# Minibinder interface with 3-isopropylmalate dehydratase

Target, 3-isopropylmalate dehydratase (possibly a single domain) from an unclassified Candidatus Margulisiibacteriota: MKIKGTVYKLEKIEDDVNCDYIISGKYKFQSEDKSFLAKHIFEDIEPGINDKITRGDFLVGGYNFGCGSTREQALQALLAAGIKVIIAKSFAHTFYRNAFNNGFLLIECNTDYMETKDEIEIDLKNNFLRNINKQLGIKMVPIEPAILKIYYDGGIINHLKKNKGRYNL

Starting binder, 63 residues: MKYSKKELMKVAKKIFKKLKEKYPEDFKELDIEEGADELVKLYAPMFDDFDEIKKAFDALLKQ

Folding the sequences together gives this model.
């Protein structure tokens, strides 16, 4: 299965994208409404970002994406804003697991040659990305099969319900 | 390893109990101990932060 999307690469921050940068504490405590949170993603560091992204875009960052606390609301805000995939050089461990538990796809690879508006094709079967605009192939870190199954099932709750609570590899 | 096996099972039992309470038909074939054991197997590579995993489950189950 191949997944296509357009890159939005963060302009003001590359490494250590903290969950509090993704959604500020003041908005997390005002409402749990996903539509509200989505309107305020990155508001402290990239105000107006929602006018620059299109639903289905791939958000691109550097090392240690998703560090810090309050990880669930950050994921929910990004999903509600229409971000389809996050691509980064690495992810904070808990953020990575929580994303797949929410049915959100995270890709680890070299992001140095990705630019905003590049078109990316992700090939999960072959662990490979193609940057169409740059005619460049990029190898991704393989996703563990059990975690990938959680993604295909639409998140951990649906995965567990489908398997009636049993872990089957 | 931050957690002992006993501590991991304790957290996993809490998670599976909530799953069973919210979705009794989906999980009726497993008791709490069996379901907790399956969860530990699934999250074995992620034992460093099992309290955060429980927190994420709690948030997902509120929906």
């Amino acid at each position: 299965m191949k997944i296509k999307g357009t890159v939005y690469k963060l302009e003001k921050i590359e490494d250590d994208v903290n969950c509090d940068y993704i959604i500020s504490g003041k908005y997390k405590f005002q409402s749990e409404d996903k539509s509200f949170l989505a309107k305020h993603i990155f508001e402290d560091i990239e105000p107006g970002i929602n006018d620059k992204i299109t639903r289905g875009d791939f958000l691109v960052g550097g090392y240690n994406f998703g560090c810090g606390s309050t990880r669930e609301q950050a994921l929910q805000a990004l999903l509600a804003a229409g971000i389809k995939v996050i691509i980064a050089k690495s992810f904070a461990h808990t953020f990575y697991r929580n994303a797949f538990n929410n049915g959100f796809l995270l890709i680890e690879c070299n992001t140095d040659y990705m630019e905003t508006k590049d078109e990316i094709e992700i090939d999960l079967k072959n662990n490979f990305l193609r940057n169409i605009n740059k005619q460049l192939g990029i190898k991704m870190v393989p996703i563990e099969p059990a975690i990938l199954k959680i993604y295909y099932d639409g998140g951990i709750i649906n995965h567990l319900k489908k398997n009636k609570g049993r872990y089957n590899l | 390893m931050k957690y002992s096996k006993k501590e991991l099972m304790k957290v996993a039992k809490k998670i599976f109990k909530k799953l069973k309470e919210k979705y009794p038909e989906d999980f009726k074939e497993l008791d709490i101990e069996e379901g907790a054991d399956e969860l530990v197997k699934l999250y074995a590579p992620m034992f460093d932060d099992f309290d955060e995993i429980k927190k994420a489950f709690d948030a997902l189950l509120k929906q």

The site on the target combined helical residues, including E72, R97–N102, I147 and I156–K161, with a loop carrying K164–Y167 and L169. In the starting design, the binder's Y23–L30 loop and helix 2 lay against that loop and the adjacent helix, while its helix 3 reached target I157 and E72. Binding was never measured: every structure and effect described here came from a structure prediction model.

Each step mutated the best design so far, called the baseline, and was compared with it.

## Helix 3 and the margins of the contact

Step 1 introduced I53W in binder helix 3, where the isoleucine had no steady contact with the target. Predicted affinity was essentially unchanged, and the mutation was not kept. The tryptophan found no lasting partner either, although binder L60 picked up a contact with target N102. Extra bulk apparently offered little at a position that did not engage the target.

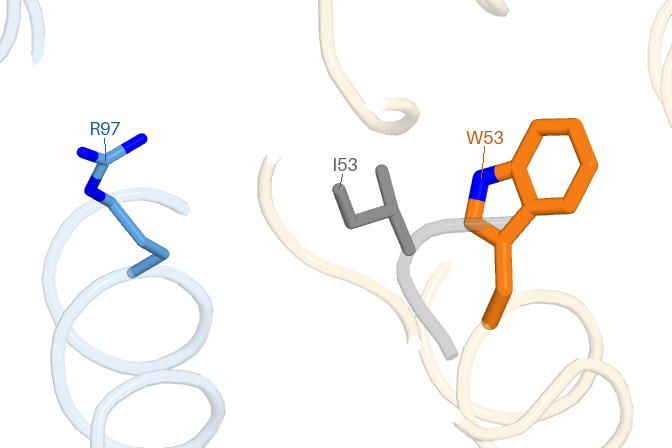
I53W near target R97, with the old side chain in gray, the new one in orange and target residues in blue. These views use one predicted model apiece and draw its polar contacts as dashes; a bond that most other predictions lack is treated as absent in the text.

Step 2 was L19E, in binder helix 1. The leucine had only grazed target I157 and L160. Predicted affinity decreased, so the baseline stood. The variant had no reliable pose from which to read contacts. Burying a carboxylate beside aliphatic side chains is costly, and the leucine may also have supported the binder's own core.

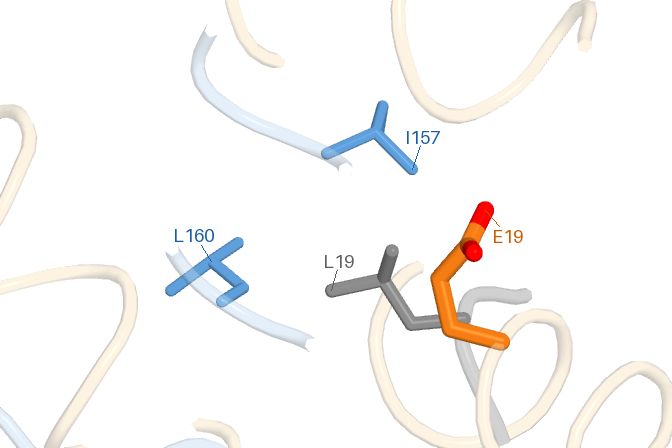
L19E, with the variant laid onto the earlier design's pose beside target I157 and L160.

In step 3, D49E lengthened a binder loop residue that had no steady partner on the target. It made no appreciable difference to predicted affinity and was set aside. The glutamate did reach target R71 and form a salt bridge. Such pairs often gain little when exposed, because water already solvates both charges well.

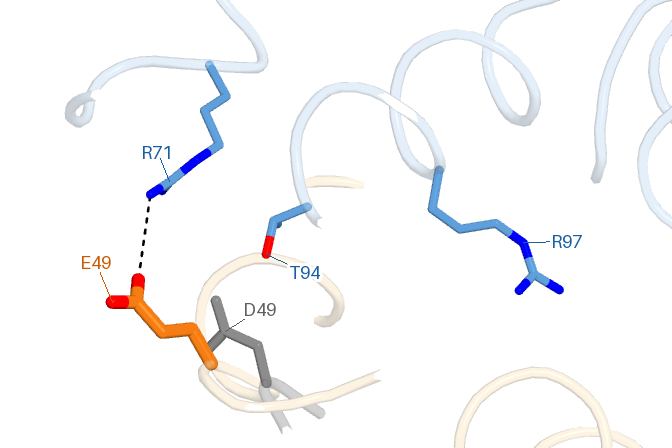
D49E with target R71, T94 and R97.

Step 4 combined L19I, E29K and L60V. Binder L19 had lightly touched target I157 and L160, E29 had formed a salt bridge with target R166, and L60 had packed against target I157. Together they decreased predicted affinity, and none was kept. The complex could not be modelled with confidence. Lysine may have repelled R166, and the β-branched isoleucine and valine may have suited their helices less well than leucine, but these effects could not be separated.

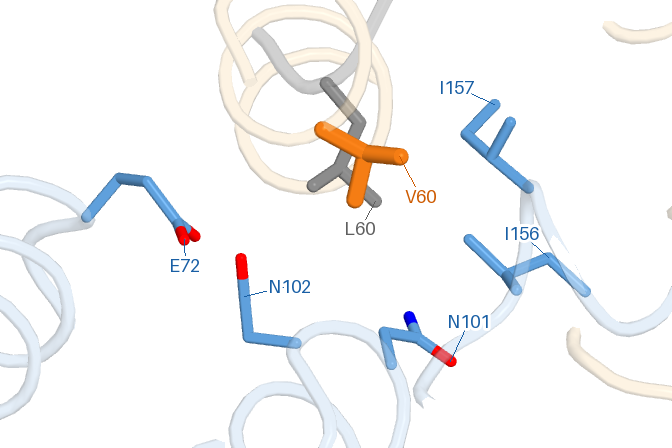
L60V with target E72, N101, N102, I156 and I157.

Step 5 tried Y43N in binder helix 2, where the tyrosine made marginal contact with target N101 and I156. The result was a decrease in predicted affinity, and the tyrosine stayed. No dependable pose emerged. Asparagine is small, polar and a poor helix former, so the position probably needed more hydrophobic bulk than its light contacts suggested.

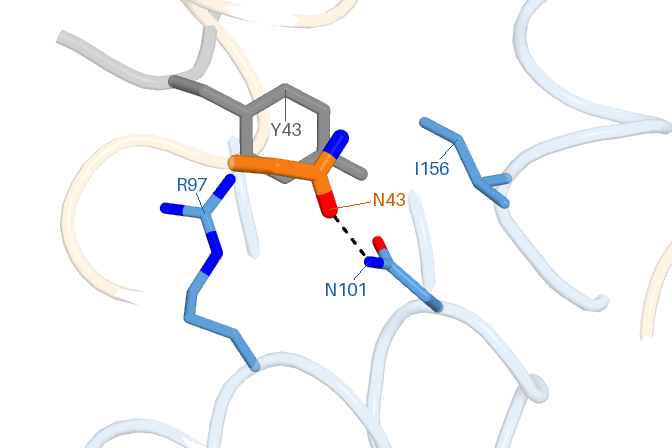
Y43N with target R97, N101 and I156.

Step 6, E52Q, removed a charge from binder helix 3 at a residue that just brushed target T94. Predicted affinity held level, and the baseline was retained. Glutamine brushed T94 in the same way, suggesting that the charge had contributed little.

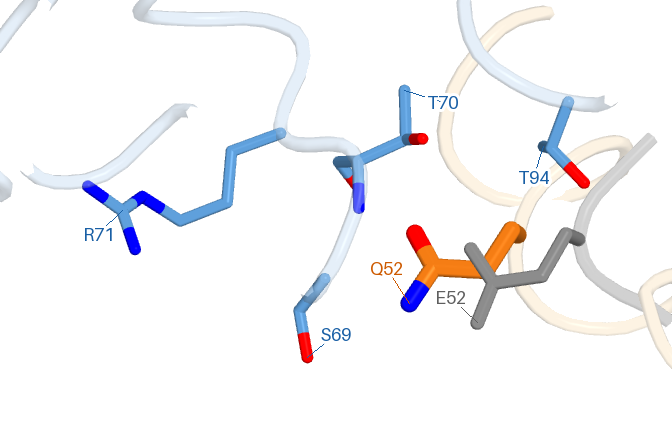
E52Q with target S69, T70, R71 and T94.

Step 7 made A56S, one turn further along helix 3. The alanine had been in faint contact with target E72 and N98. Predicted affinity increased, and this design became the baseline. The serine hydrogen-bonded to E72. A hydroxyl probably suited this polar spot because it supplied a donor for the carboxylate while adding very little volume.

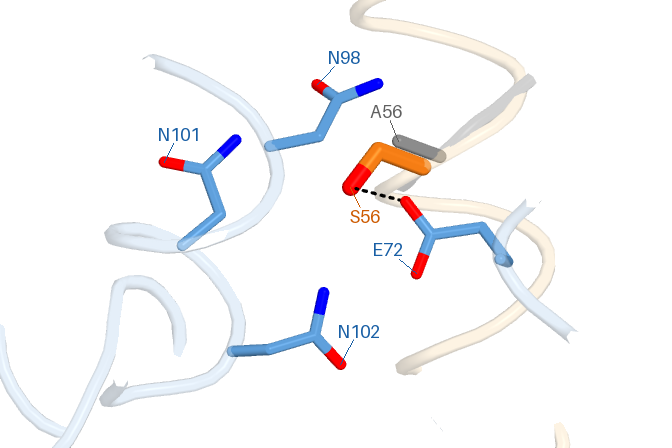
A56S with target E72, N98, N101 and N102.

## Helix 2 and the target's K164–Y167 loop

Step 8 paired P45K with F57L. Binder P45, in helix 2, had no steady target contact, whereas F57, in helix 3, had packed against target I156, I157 and L160. The pair increased predicted affinity, and both were carried forward.

The binder shifted on the target. Its K45 packed against target Y167, while L57 made no steady contact. Binder Y43 and M46 now met target F100, and binder E38 gained packing on target Y167 while losing it on G165. Binder E52 left target T94, and the hydrogen bond from binder S56 to target E72 disappeared. Replacing proline may have regularized helix 2, and the smaller leucine may have let the binder reseat, but neither mutation was tested alone.

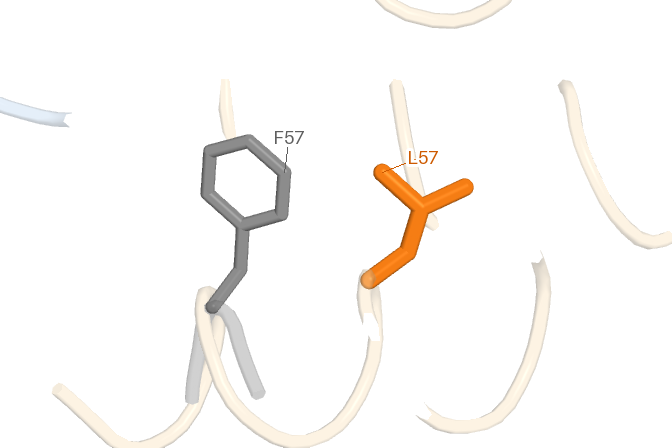
F57L, with the old binder laid onto the new pose and no target residue near enough to be drawn.

Step 9 changed a binder loop with D26V, F27Y and E29Y. D26 had rested against target K161, F27 had covered target L160, K161, K164 and G165, and E29 had paired with target R166. Predicted affinity decreased sharply, and all three were discarded. The pose became too uncertain to interpret. Losing acidic residues beside a basic stretch of the target was one plausible cause, and adding a hydroxyl to a closely packed ring was another.

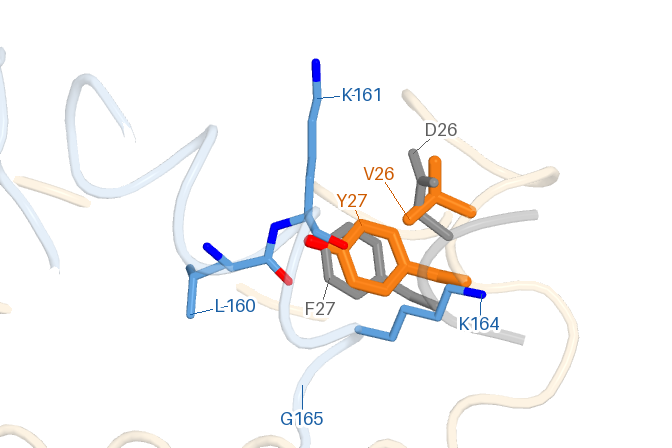
F27Y and D26V with target L160, K161, K164 and G165.

In step 10, E38A truncated a binder helix 2 residue that had packed against target R166 and Y167 and hydrogen-bonded to the Y167 backbone. Predicted affinity decreased, so the glutamate remained. Alanine still touched Y167 but could not make the hydrogen bond. Binder F16 gained a contact with target G165, while the salt bridge from binder E29 to target R166 and the packing of binder K41 on target Y167 were lost. The carboxylate seemed to hold this target loop in register for its neighbours.

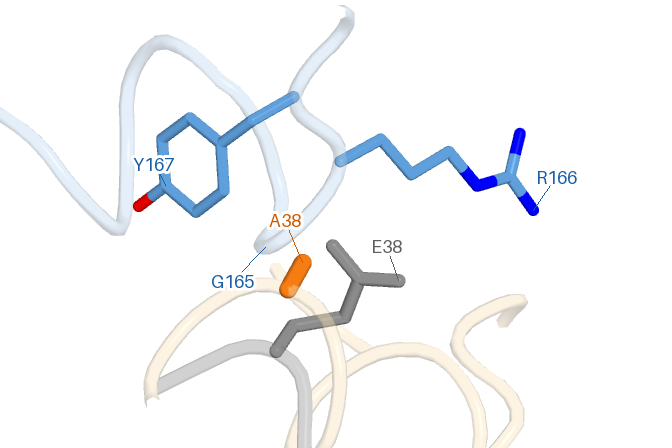
E38A with target G165, R166 and Y167.

## The target's F100 patch and the binder's C-terminus

Step 11 was Y43L. In the baseline pose, the binder's tyrosine had packed against target F100 and I156 and hydrogen-bonded to target N101. Predicted affinity increased, making this the new baseline. Leucine kept only the I156 contact. Binder M46 and F47 came away from target F100, and M46 also left target A146, but binder L42 gained packing on target I156, L160 and L169. That closer fit of L42 may have outweighed the losses. Unlike asparagine, leucine preserved the hydrophobic character of position 43.

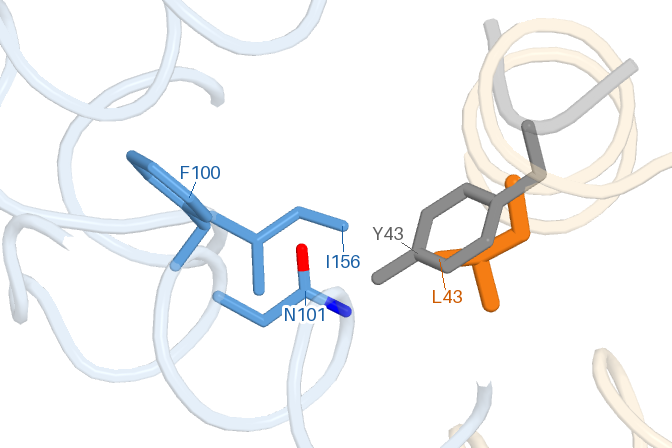
Y43L with target F100, N101 and I156.

Step 12 brought together the reversion L43Y, M46V and Q63M. Binder L43 had packed against target I156. M46 had packed against target I147 and I150, with a backbone hydrogen bond to target R97, and the C-terminal Q63 had hydrogen-bonded to target E72 and N102. An increase in predicted affinity followed, and all three entered the baseline.

Y43 recovered its contact with F100 and its hydrogen bond to N101, V46 packed against F100 and I147, and M63 lay against N101. Binder F47 returned to target F100, binder F16 reached target G165, and binder E52 formed a salt bridge with target R97, although binder L42 lost target L160 and L169. Since removing the tyrosine had helped one step earlier, its value probably depended on its neighbours. The compact valine may have let the residues around F100 fit together better, but no single mutation could be credited.

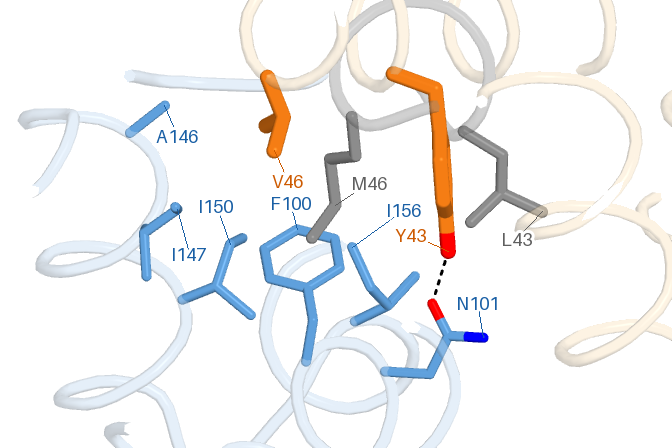
M46V and L43Y with target F100, N101, A146, I147, I150 and I156.

Step 13 tested M63K, replacing the binder methionine that had packed against target N101. This caused a large decrease in predicted affinity, and methionine was retained. The lysine nevertheless formed a salt bridge with target E72 and a hydrogen bond to target N102, and binder D26 paired with target K161. These contacts did not explain the result. Possibly the new polar bonds failed to repay the lost packing and the cost of desolvating a charge.

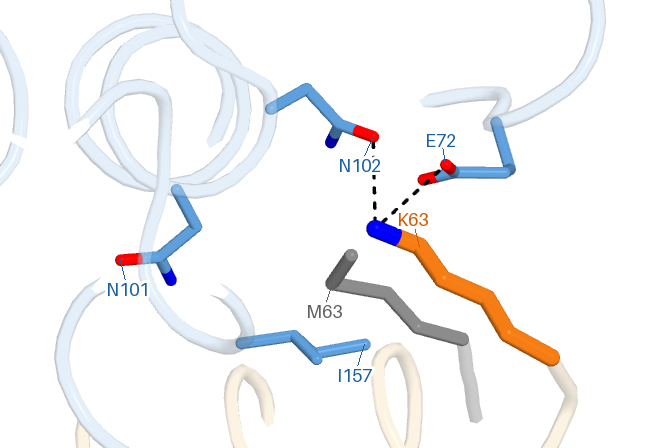
M63K with target E72, N101, N102 and I157.

Step 14 combined E38L and M63V. Binder E38 had packed against target R166 and Y167, with a salt bridge to the former and a hydrogen bond to the backbone of the latter. Binder M63 had rested on target N101. Predicted affinity decreased steeply, and the baseline stayed in place.

L38 kept only packing on R166, and V63 scarcely reached target E72. Binder K41 and K45 both lost target Y167, with K41 moving to target L169, while binder L42 exchanged target I156 for I150. Binder F16 gained target L160. Each position had already proved sensitive on its own, so both mutations may have contributed.

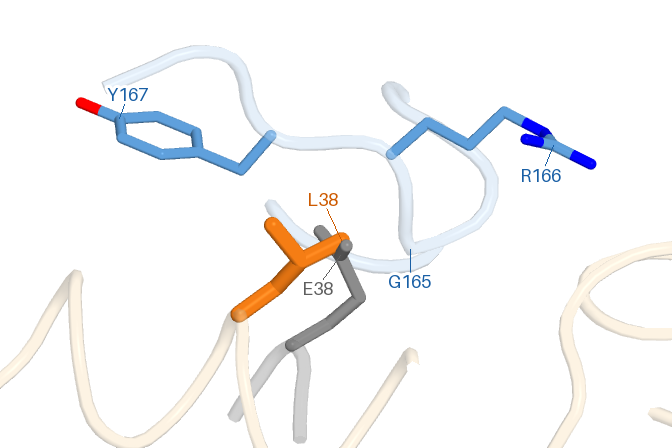
E38L with target G165, R166 and Y167.

## Around target R97 and I156

Step 15, E52T, replaced the binder glutamate that had formed a salt bridge with target R97. Predicted affinity stayed about the same, and the mutation was not adopted. Threonine made only glancing contact with R97, so the bridge appeared dispensable. This agreed with the neutral effect of glutamine here in the earlier pose.

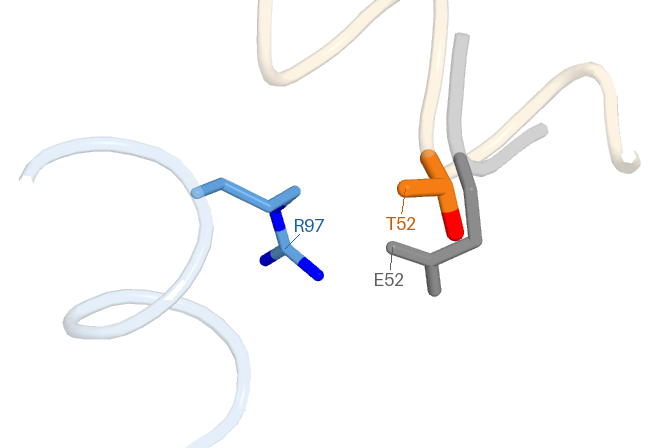
E52T beside target R97.

Step 16 placed L42W in binder helix 2, where the leucine had packed against target I156 and Y167. There was a large decrease in predicted affinity, and leucine was kept. Tryptophan touched target A146, I150, H159 and Y167, but not I156. Binder S56 gained a hydrogen bond to target R97, and binder M63 reached target I156. However, binder F16, L19 and Y43 lost their respective contacts with target G165, I157 and F100. The indole was probably too large for the space and displaced the surrounding packing.

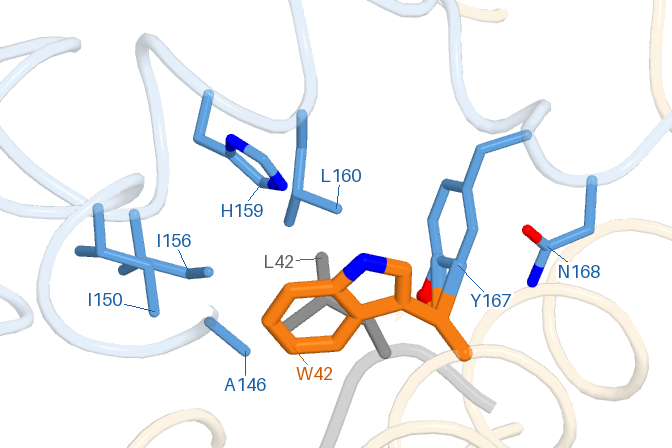
L42W with target A146, I150, I156, H159, L160, Y167 and N168.

## The interface as a whole

The best design came from step 12 and differed from the start by P45K, M46V, A56S, F57L and Q63M. Its predicted affinity was far higher than the starting binder's, and its interface was modelled with confidence.

Final binder: MKYSKKELMKVAKKIFKKLKEKYPEDFKELDIEEGADELVKLYAKVFDDFDEIKKSLDALLKM

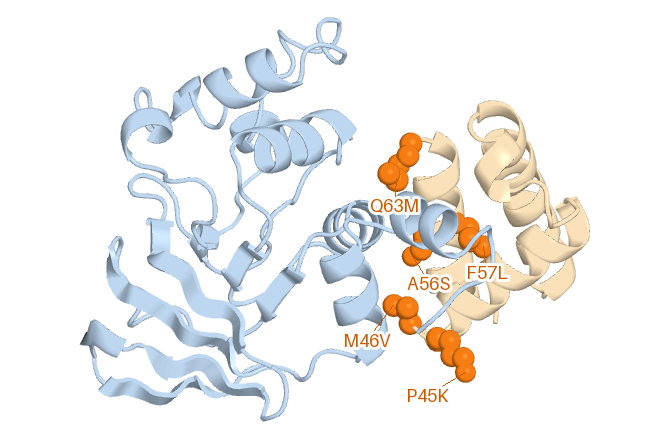
The whole final complex, with the target in pale blue, the binder in pale orange and the side chains that differ from the start as orange spheres.

The predictions favored a binder that gripped the target's K164–Y167 loop while covering the hydrophobic surface around F100, I156 and I157. At the loop, they preferred glutamate at binder position 38, bonded to target R166 and the Y167 backbone, with binder K41 and K45 lying against Y167. Binder D26 and F27 covered the target's L160–G165 stretch, though they were only ever changed together with E29.

On the hydrophobic surface, the predictions favored leucine at binder positions 19 and 42 and a sizeable hydrophobic residue at 43, either leucine or, in the best design, tyrosine alongside V46. Binder L60 bridged target N101, I156 and I157. Near target N101, serine was preferred to alanine at binder position 56 when tested in the earlier pose, and methionine to lysine at 63.

The changes to avoid, by these predictions, were a negative charge at binder position 19, loss of the carboxylate at 38, tryptophan at 42, asparagine at 43 and lysine at 63. The substitutions tried at binder positions 49, 52 and 53 mattered little, and an added salt bridge was not by itself a sign of higher predicted affinity.